Mutating a nanobody against a DUF1902 domain protein

The starting design is a nanobody of 122 residues that sits against a strand and a neighbouring helical surface of its target, a DUF1902 domain-containing protein from Caulobacteraceae. All structures and outcomes described here come from computation rather than measurement.

The target sequence is: MARTFYVKAIWAPEAEVWCSESDIPGLVLQSETLEEFEDLIRHFAPDLLASNLNIHEAVTIRFDASRQLDVAAA

The starting nanobody sequence is: QVQLVESGGGLVQAGGSLRLSCAASGRTDSIDYVGWFRQAPGKERDIVAAIRAKSRAAYYADSVKGRFTISRDNAKNTVYLQMNSLKPEDTAVYYCNAEYYDDSTGETKYSWGQGTQVTVSS

Modelled complex:
């Protein structure tokens, strides 16, 4: 059974980028789009899992995104 | 082939700032990522930050989060590392690295610069 980790992309409105929150140690990411954010996870997470947790097999990542919207009154 | 030249290192007091530059030349259109690595004496070379060549998508080591910023100026083919709130443990030789696709071999390849020394005194 594959181990499950989480990565959350949180929108930083001042910087206009998505920033990471994760239980994968050392996974600090930012990007302008969620599509690119997923690409960063796939590129960097394998090395961090191997180096920081000694995990050399495939894992499952639960990916969530969060941002706040201000909505004008009617 | 991709060639990289680092600059901007130096001696700075703790709490200070430096900006490193990595100028790329050659087949720069094939670069996928540019990154900064550092190596302290007797230590392994560790990744500090990386940026995608075609976007602002970036990675940072946890030890530099909130203090270092990687950025790119496409007109100059130059990647920068802005280092703020420097600590003595940031002392190292900083190397620029490019990850690129070599279409003649079909392989991902890496180029390294010569390194630039950063020394942070307490």
């Amino acid at each position: 059974m594959a181990r499950t980790f989480y990565v959350k992309a949180i929108w930083a409105p001042e910087a206009e980028v998505w920033c990471s929150e994760s239980d994968i140690p050392g996974l600090v990411l930012q990007s302008e789009t969620l599509e690119e954010f997923e690409d960063l996870i796939r590129h960097f997470a394998p090395d961090l899992l191997a180096s920081n947790l000694n995990i050399h097999e495939a894992v499952t990542i639960r990916f969530d995104a969060s941002r706040q919207l201000d909505v004008a009154a009617a | 082939q991709v060639q990289l030249v680092e600059s901007g290192g130096g001696l700075v007091q703790a709490g200070g700032s430096l900006r490193l530059s990595c100028a790329a030349s050659g087949r720069t259109d094939s670069i996928d990522y540019v990154g900064w690595f550092r190596q302290a004496p007797g230590k392994e070379r560790d990744i500090v930050a990386a940026i995608r060549a075609k976007s602002r998508a970036a990675y940072y080591a946890d030890s530099v989060k909130g203090r270092f910023t990687i950025s790119r100026d496409n007109a100059k083919n130059t990647v920068y590392l802005q280092m703020n709130s420097l600590k003595p443990e940031d002392t190292a030789v900083y190397y620029c690295n490019a990850e690129y696709y070599d279409d003649s071999t079909g392989e991902t390849k890496y180029s390294w610069g010569q390194g630039t020394q950063v020394t942070v005194s307490s």

Residues are numbered sequentially along each chain, not by an antibody convention. The binder's Ala58 in CDR2 and Tyr60 in the adjoining framework form backbone hydrogen bonds with Gln30 and Val28 of the target strand. Against the target's helical surface, Tyr33 of CDR1 covers Leu40, His43 and Phe44, while Tyr59 of CDR2 spans Phe44 and Leu29. The binder's Arg52 and Arg56 form salt bridges with the target's Asp39 and Glu32, respectively. Each variant is built on the best design so far, called the working design, and compared with it.

After mutation of tyrosine 33 to leucine, alanine 57 to tyrosine and tyrosine 59 to lysine, the nanobody likely binds far more loosely. No reliable pose emerges. Both original rings lie against the target's Phe44, and the small alanine fits beside its Ser31, Glu36 and Leu40. Lost aromatic packing and crowding at position 57 are both plausible causes.

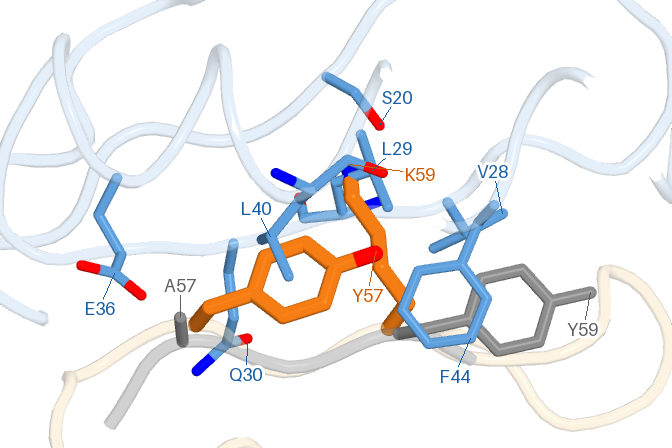
Tyrosine 59 to lysine and alanine 57 to tyrosine are overlaid on the earlier pose, with old side chains gray, new ones orange and target residues, including Leu29, Leu40 and Phe44, blue. Only one of the repeated predictions is pictured each time, with dashes for its possible hydrogen bonds; the text counts only contacts that most of the models share.

With arginine 52 to serine, serine 55 to proline and alanine 57 to serine, predicted affinity is greatly diminished. The binder cannot be placed with confidence. Serine cannot reproduce the arginine's salt bridge to the target's Asp39, and proline restricts the loop at a position that only grazes the target's Glu36, but the three effects cannot be separated.

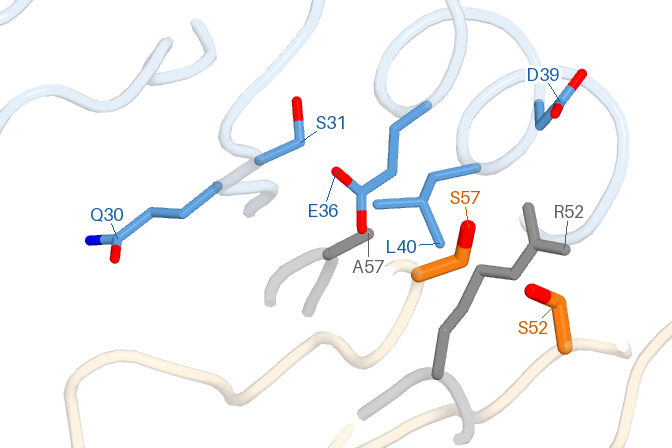
Alanine 57 to serine and arginine 52 to serine appear beside the target's Ser31, Glu36 and Asp39.

The next variant changes alanine 57 to serine, tyrosine 59 to phenylalanine and glutamate 99 to arginine; modelled binding drops sharply. Its pose is uncertain. In the working design, Tyr59 hydrogen-bonds to the backbone of the target's Gly26, and Glu99 in CDR3 to the target's His43. Removing the hydroxyl or reversing the charge could disturb these bonds.

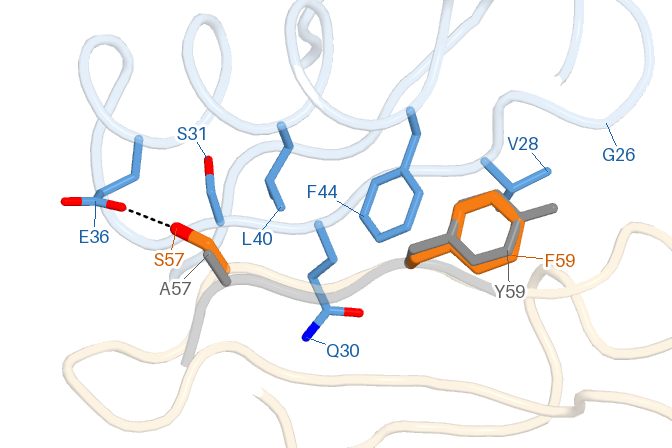
Tyrosine 59 to phenylalanine and alanine 57 to serine are drawn with the target's Gly26, Glu36 and Phe44.

Relative to the working design, aspartate 32 to lysine with alanine 53 to glycine is predicted to favor complex formation. Neither binder position holds a steady contact before or after, although Arg52 now also rests against the target's Asp39. The benefit may be indirect, through a more flexible loop or a charge better matched to an acidic surface. Both mutations are carried forward.

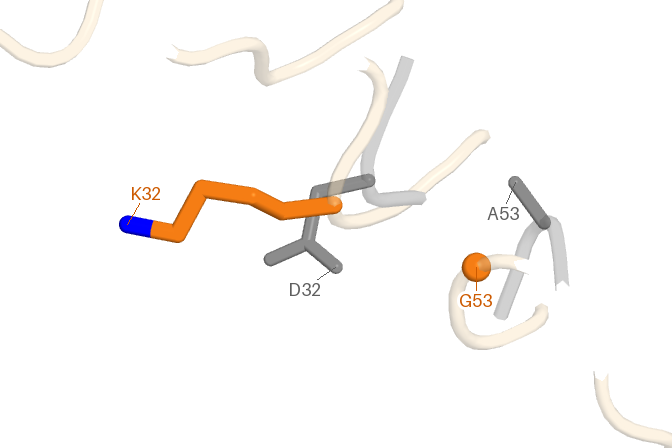
Aspartate 32 to lysine and alanine 53 to glycine are shown with no target residue near enough to draw.

Under serine 55 to asparagine, arginine 56 to leucine and alanine 58 to valine, computed affinity falls steeply. The original residues provide a hydrogen bond to the target's Glu36, a salt bridge to its Glu32 and backbone pairing with its Gln30; the variant has no dependable pose. Leucine removes the charge complementing Glu32, which may explain part of the loss.

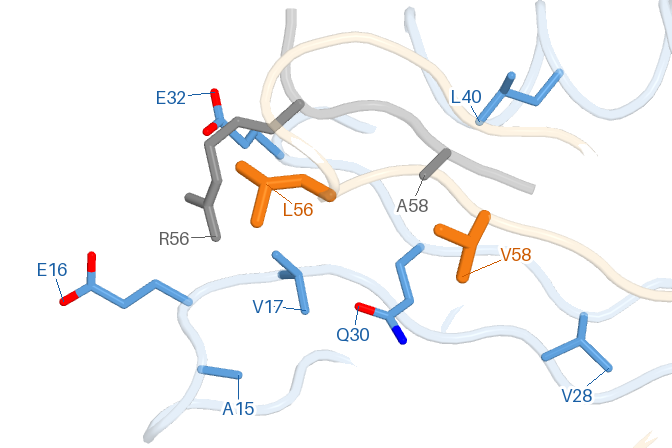
Arginine 56 to leucine and alanine 58 to valine appear near the target's Val28, Gln30 and Glu32.

The expected effect of tyrosine 59 to arginine alone is strongly detrimental. The ring had lain on the target's Leu29 and Phe44, and without it the model settles on no clear arrangement. A flexible, charged side chain is probably a poor partner for this hydrophobic patch.

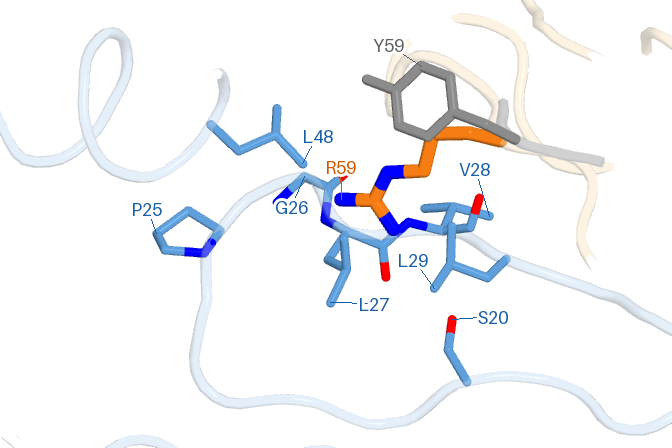
Tyrosine 59 to arginine is overlaid on the earlier pose among the target's Gly26, Leu29 and Leu48.

After tyrosine 33 to threonine and arginine 52 to lysine, binding is predicted to be much looser. No trustworthy pose remains. Threonine is probably too short to cover the target's Leu40, His43 and Phe44. Lysine keeps the positive charge but lacks the broad guanidinium group with which Arg52, in this working design, bridges the target's Glu36 and Asp39.

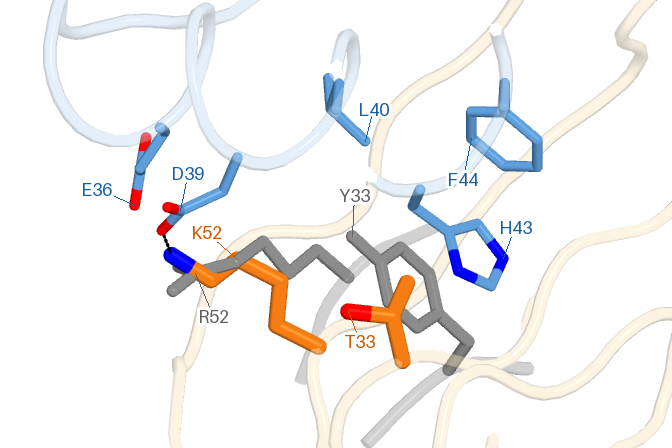
Tyrosine 33 to threonine and arginine 52 to lysine face the target's Glu36, Asp39, His43 and Phe44.

With arginine 56 to histidine, alanine 57 to leucine and tyrosine 59 to tryptophan, predicted affinity is roughly retained. The binder adopts a different pose, in which His56 and Leu57 make no lasting contact and the salt bridge to the target's Glu32 is gone. Trp59 still touches the target's Leu29 and Phe44, extends to Gln30 and Leu40, and hydrogen-bonds to the Gln30 backbone. The larger ring may offset the losses. The working design is unchanged.

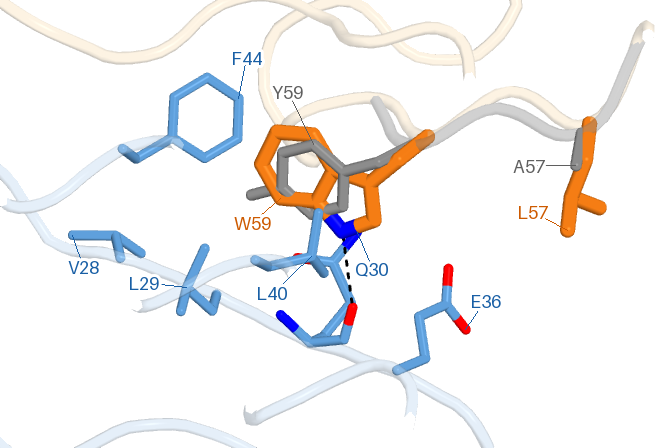
Tyrosine 59 to tryptophan and alanine 57 to leucine are shown by the target's Leu29, Gln30, Leu40 and Phe44, with the old binder overlaid on the new pose.

Another variant combines tyrosine 33 to glutamine with arginine 52 to glycine; binding drops markedly in the model. There is no secure pose to inspect. The mutations remove both the ring lying on the target's helical surface and the salt bridges to its Glu36 and Asp39, and either loss could matter.

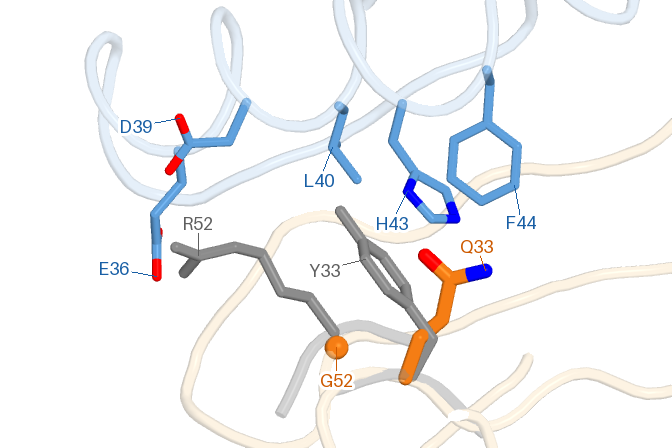
Tyrosine 33 to glutamine and arginine 52 to glycine are overlaid on the earlier pose beside the target's Glu36, Asp39 and Phe44.

Compared with the working design, arginine 52 to methionine, tyrosine 59 to phenylalanine and tyrosine 100 to arginine together are expected to favor the complex. Met52 gives up the salt bridges and lies along the target's Glu36, Asp39 and Leu40. Phe59 keeps the target's Leu29 and Phe44 and adds Leu48, while position 100 makes no steady contact in either form. Better nonpolar packing is a reasonable explanation, though no single mutation can be credited. All three enter the working design.

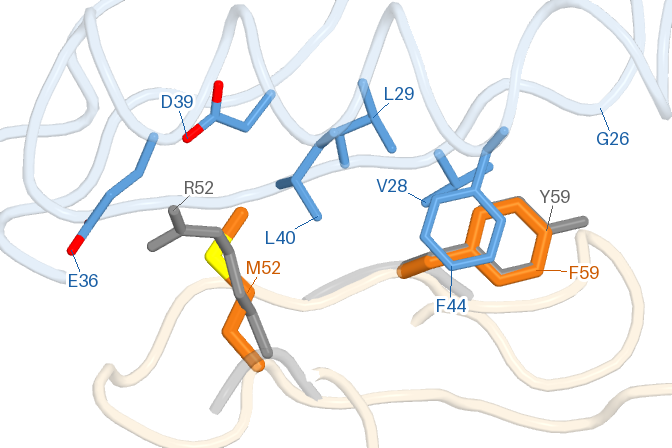
Tyrosine 59 to phenylalanine and arginine 52 to methionine are drawn with the target's Leu29, Asp39, Leu40 and Phe44.

Under tyrosine 33 to histidine and arginine 56 to tryptophan, modelled affinity goes down substantially. The binder's placement becomes unclear. Histidine offers the target's Leu40, His43 and Phe44 a smaller, more polar ring, and tryptophan cannot form the salt bridge to its Glu32; both changes may contribute.

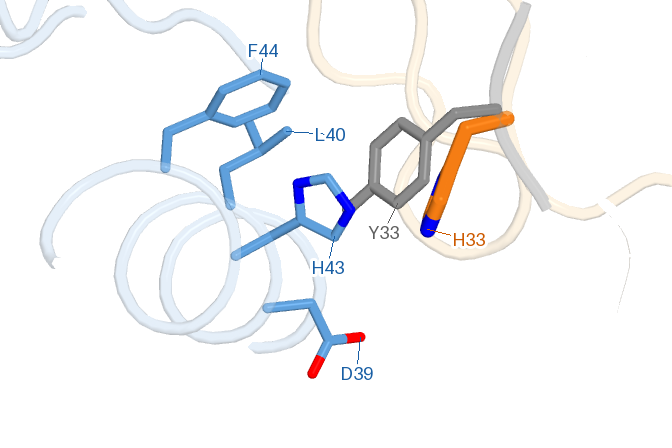
Tyrosine 33 to histidine is overlaid on the earlier pose against the target's Leu40, His43 and Phe44.

The predicted effect of arginine 56 to tyrosine with alanine 57 to glutamine is severely detrimental. No convincing pose is found. The salt bridge to the target's Glu32 again loses its partner, and glutamine may be too long for the space alanine occupies beside the target's Ser31, Glu36 and Leu40.

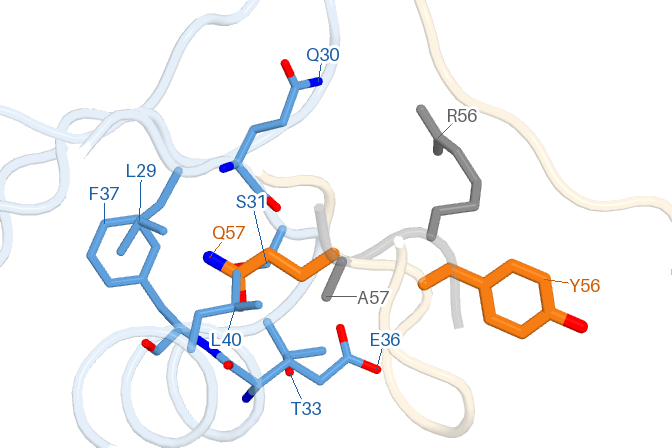
Alanine 57 to glutamine and arginine 56 to tyrosine are overlaid on the earlier pose near the target's Ser31, Glu36 and Leu40.

After tyrosine 33 to isoleucine alone, the nanobody is expected to bind far more loosely. Ile33 touches the target's His43 but no longer its Leu40 or Phe44, and the binder's Met52 loses contact with the target's Glu36. Hydrophobic character alone appears insufficient here, and the reach and flat face of tyrosine probably matter.

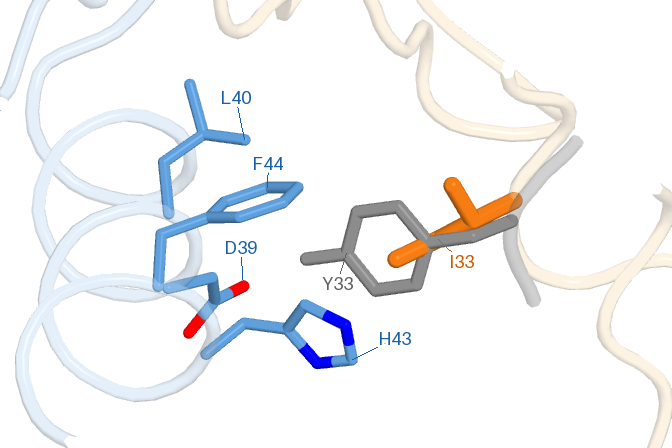
Tyrosine 33 to isoleucine is shown opposite the target's Leu40, His43 and Phe44.

With alanine 58 to tyrosine, computed affinity is much diminished. The alanine pairs with the target's Gln30 through its backbone, and the variant yields no reliable pose. Tyrosine has the same backbone groups, so the likelier difficulty is that its bulk hinders the close approach that pairing requires.

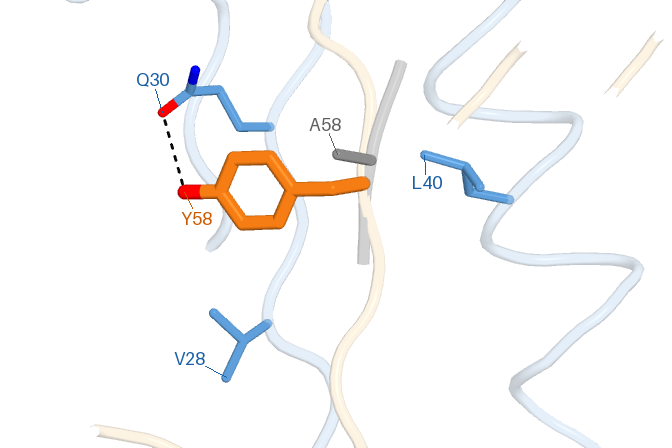
Alanine 58 to tyrosine appears with the target's Val28, Gln30 and Leu40.

When alanine 57 is mutated to serine on its own, modelled binding rises. Ser57 stays against the target's Ser31 and Glu36, gives up Leu40, and gains hydrogen bonds to Glu36 and the Glu32 backbone. Nearby, the binder's Ser55 now touches the target's Glu32, and Arg56 hydrogen-bonds to the target backbone at Ala15 and Glu16. The hydroxyl seems to satisfy polar partners while adding little bulk, and the mutation is kept. It also appears in two earlier, much poorer variants, where the accompanying mutations or the different background presumably account for the result.

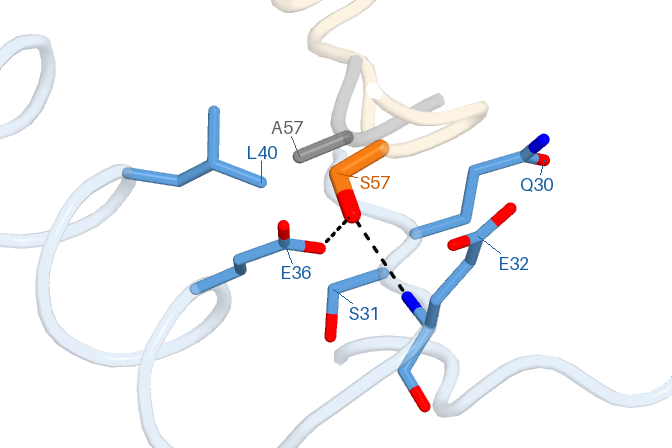
Alanine 57 to serine is drawn among the target's Ser31, Glu32 and Glu36.

Relative to the working design, tyrosine 33 to phenylalanine with phenylalanine 59 to proline is predicted to disfavor the complex strongly. The pose is unresolved. Proline removes the ring contacting the target's Leu29, Phe44 and Leu48 and may distort the backbone between the two strand-pairing residues. Whether Tyr33 needs its hydroxyl to sit on the target helix therefore remains open.

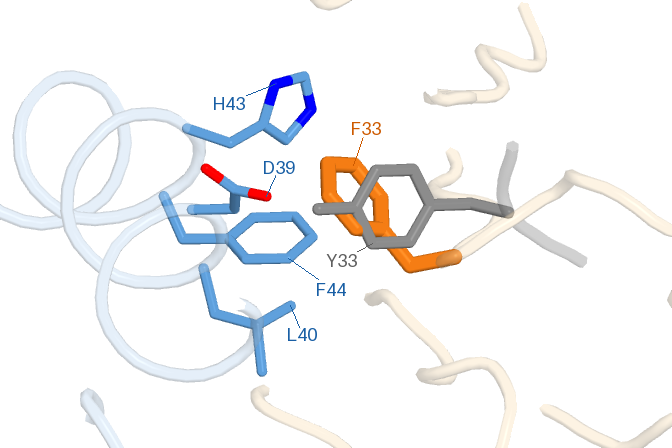
Tyrosine 33 to phenylalanine is shown beside the target's Leu40, His43 and Phe44.

The best design overall carries aspartate 32 to lysine, arginine 52 to methionine, alanine 53 to glycine, alanine 57 to serine, tyrosine 59 to phenylalanine and tyrosine 100 to arginine. It is predicted to bind far better than the starting design, with a confidently modelled interface.

Its sequence is: QVQLVESGGGLVQAGGSLRLSCAASGRTDSIKYVGWFRQAPGKERDIVAAIMGKSRSAFYADSVKGRFTISRDNAKNTVYLQMNSLKPEDTAVYYCNAERYDDSTGETKYSWGQGTQVTVSS

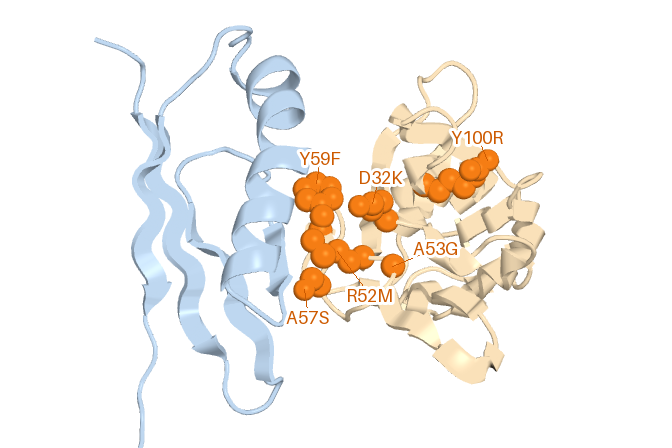
The whole final complex is shown with the target pale blue, the binder pale orange and the side chains that differ from the start as orange spheres.

The predictions favor a binder that pairs with the target's Val28 and Gln30 through the backbone of positions 60 and 58, with a small side chain at 58, and covers the hydrophobic surface around the target's Phe44 with two aromatic rings. Tyrosine is preferred at binder position 33. Phenylalanine serves at 59, where tryptophan is also tolerated in one combination with a different pose. The binder's Ile47 and Ala50 add to this packing, and Met52 suggests that a long nonpolar side chain can stand in for a salt bridge.

On the polar side, the favored binder meets the target's Glu32 and Glu36 with arginine at 56 and small hydrogen-bonding serines at 55 and 57, and retains Glu99 opposite the target's His43. The changes most clearly disfavored, each seen in isolation, are isoleucine at 33, arginine at 59 and the bulk of tyrosine at 58. The predictions also lean against large residues at 57, prolines in CDR2 and loss of Arg56, although that evidence comes only from combined mutations.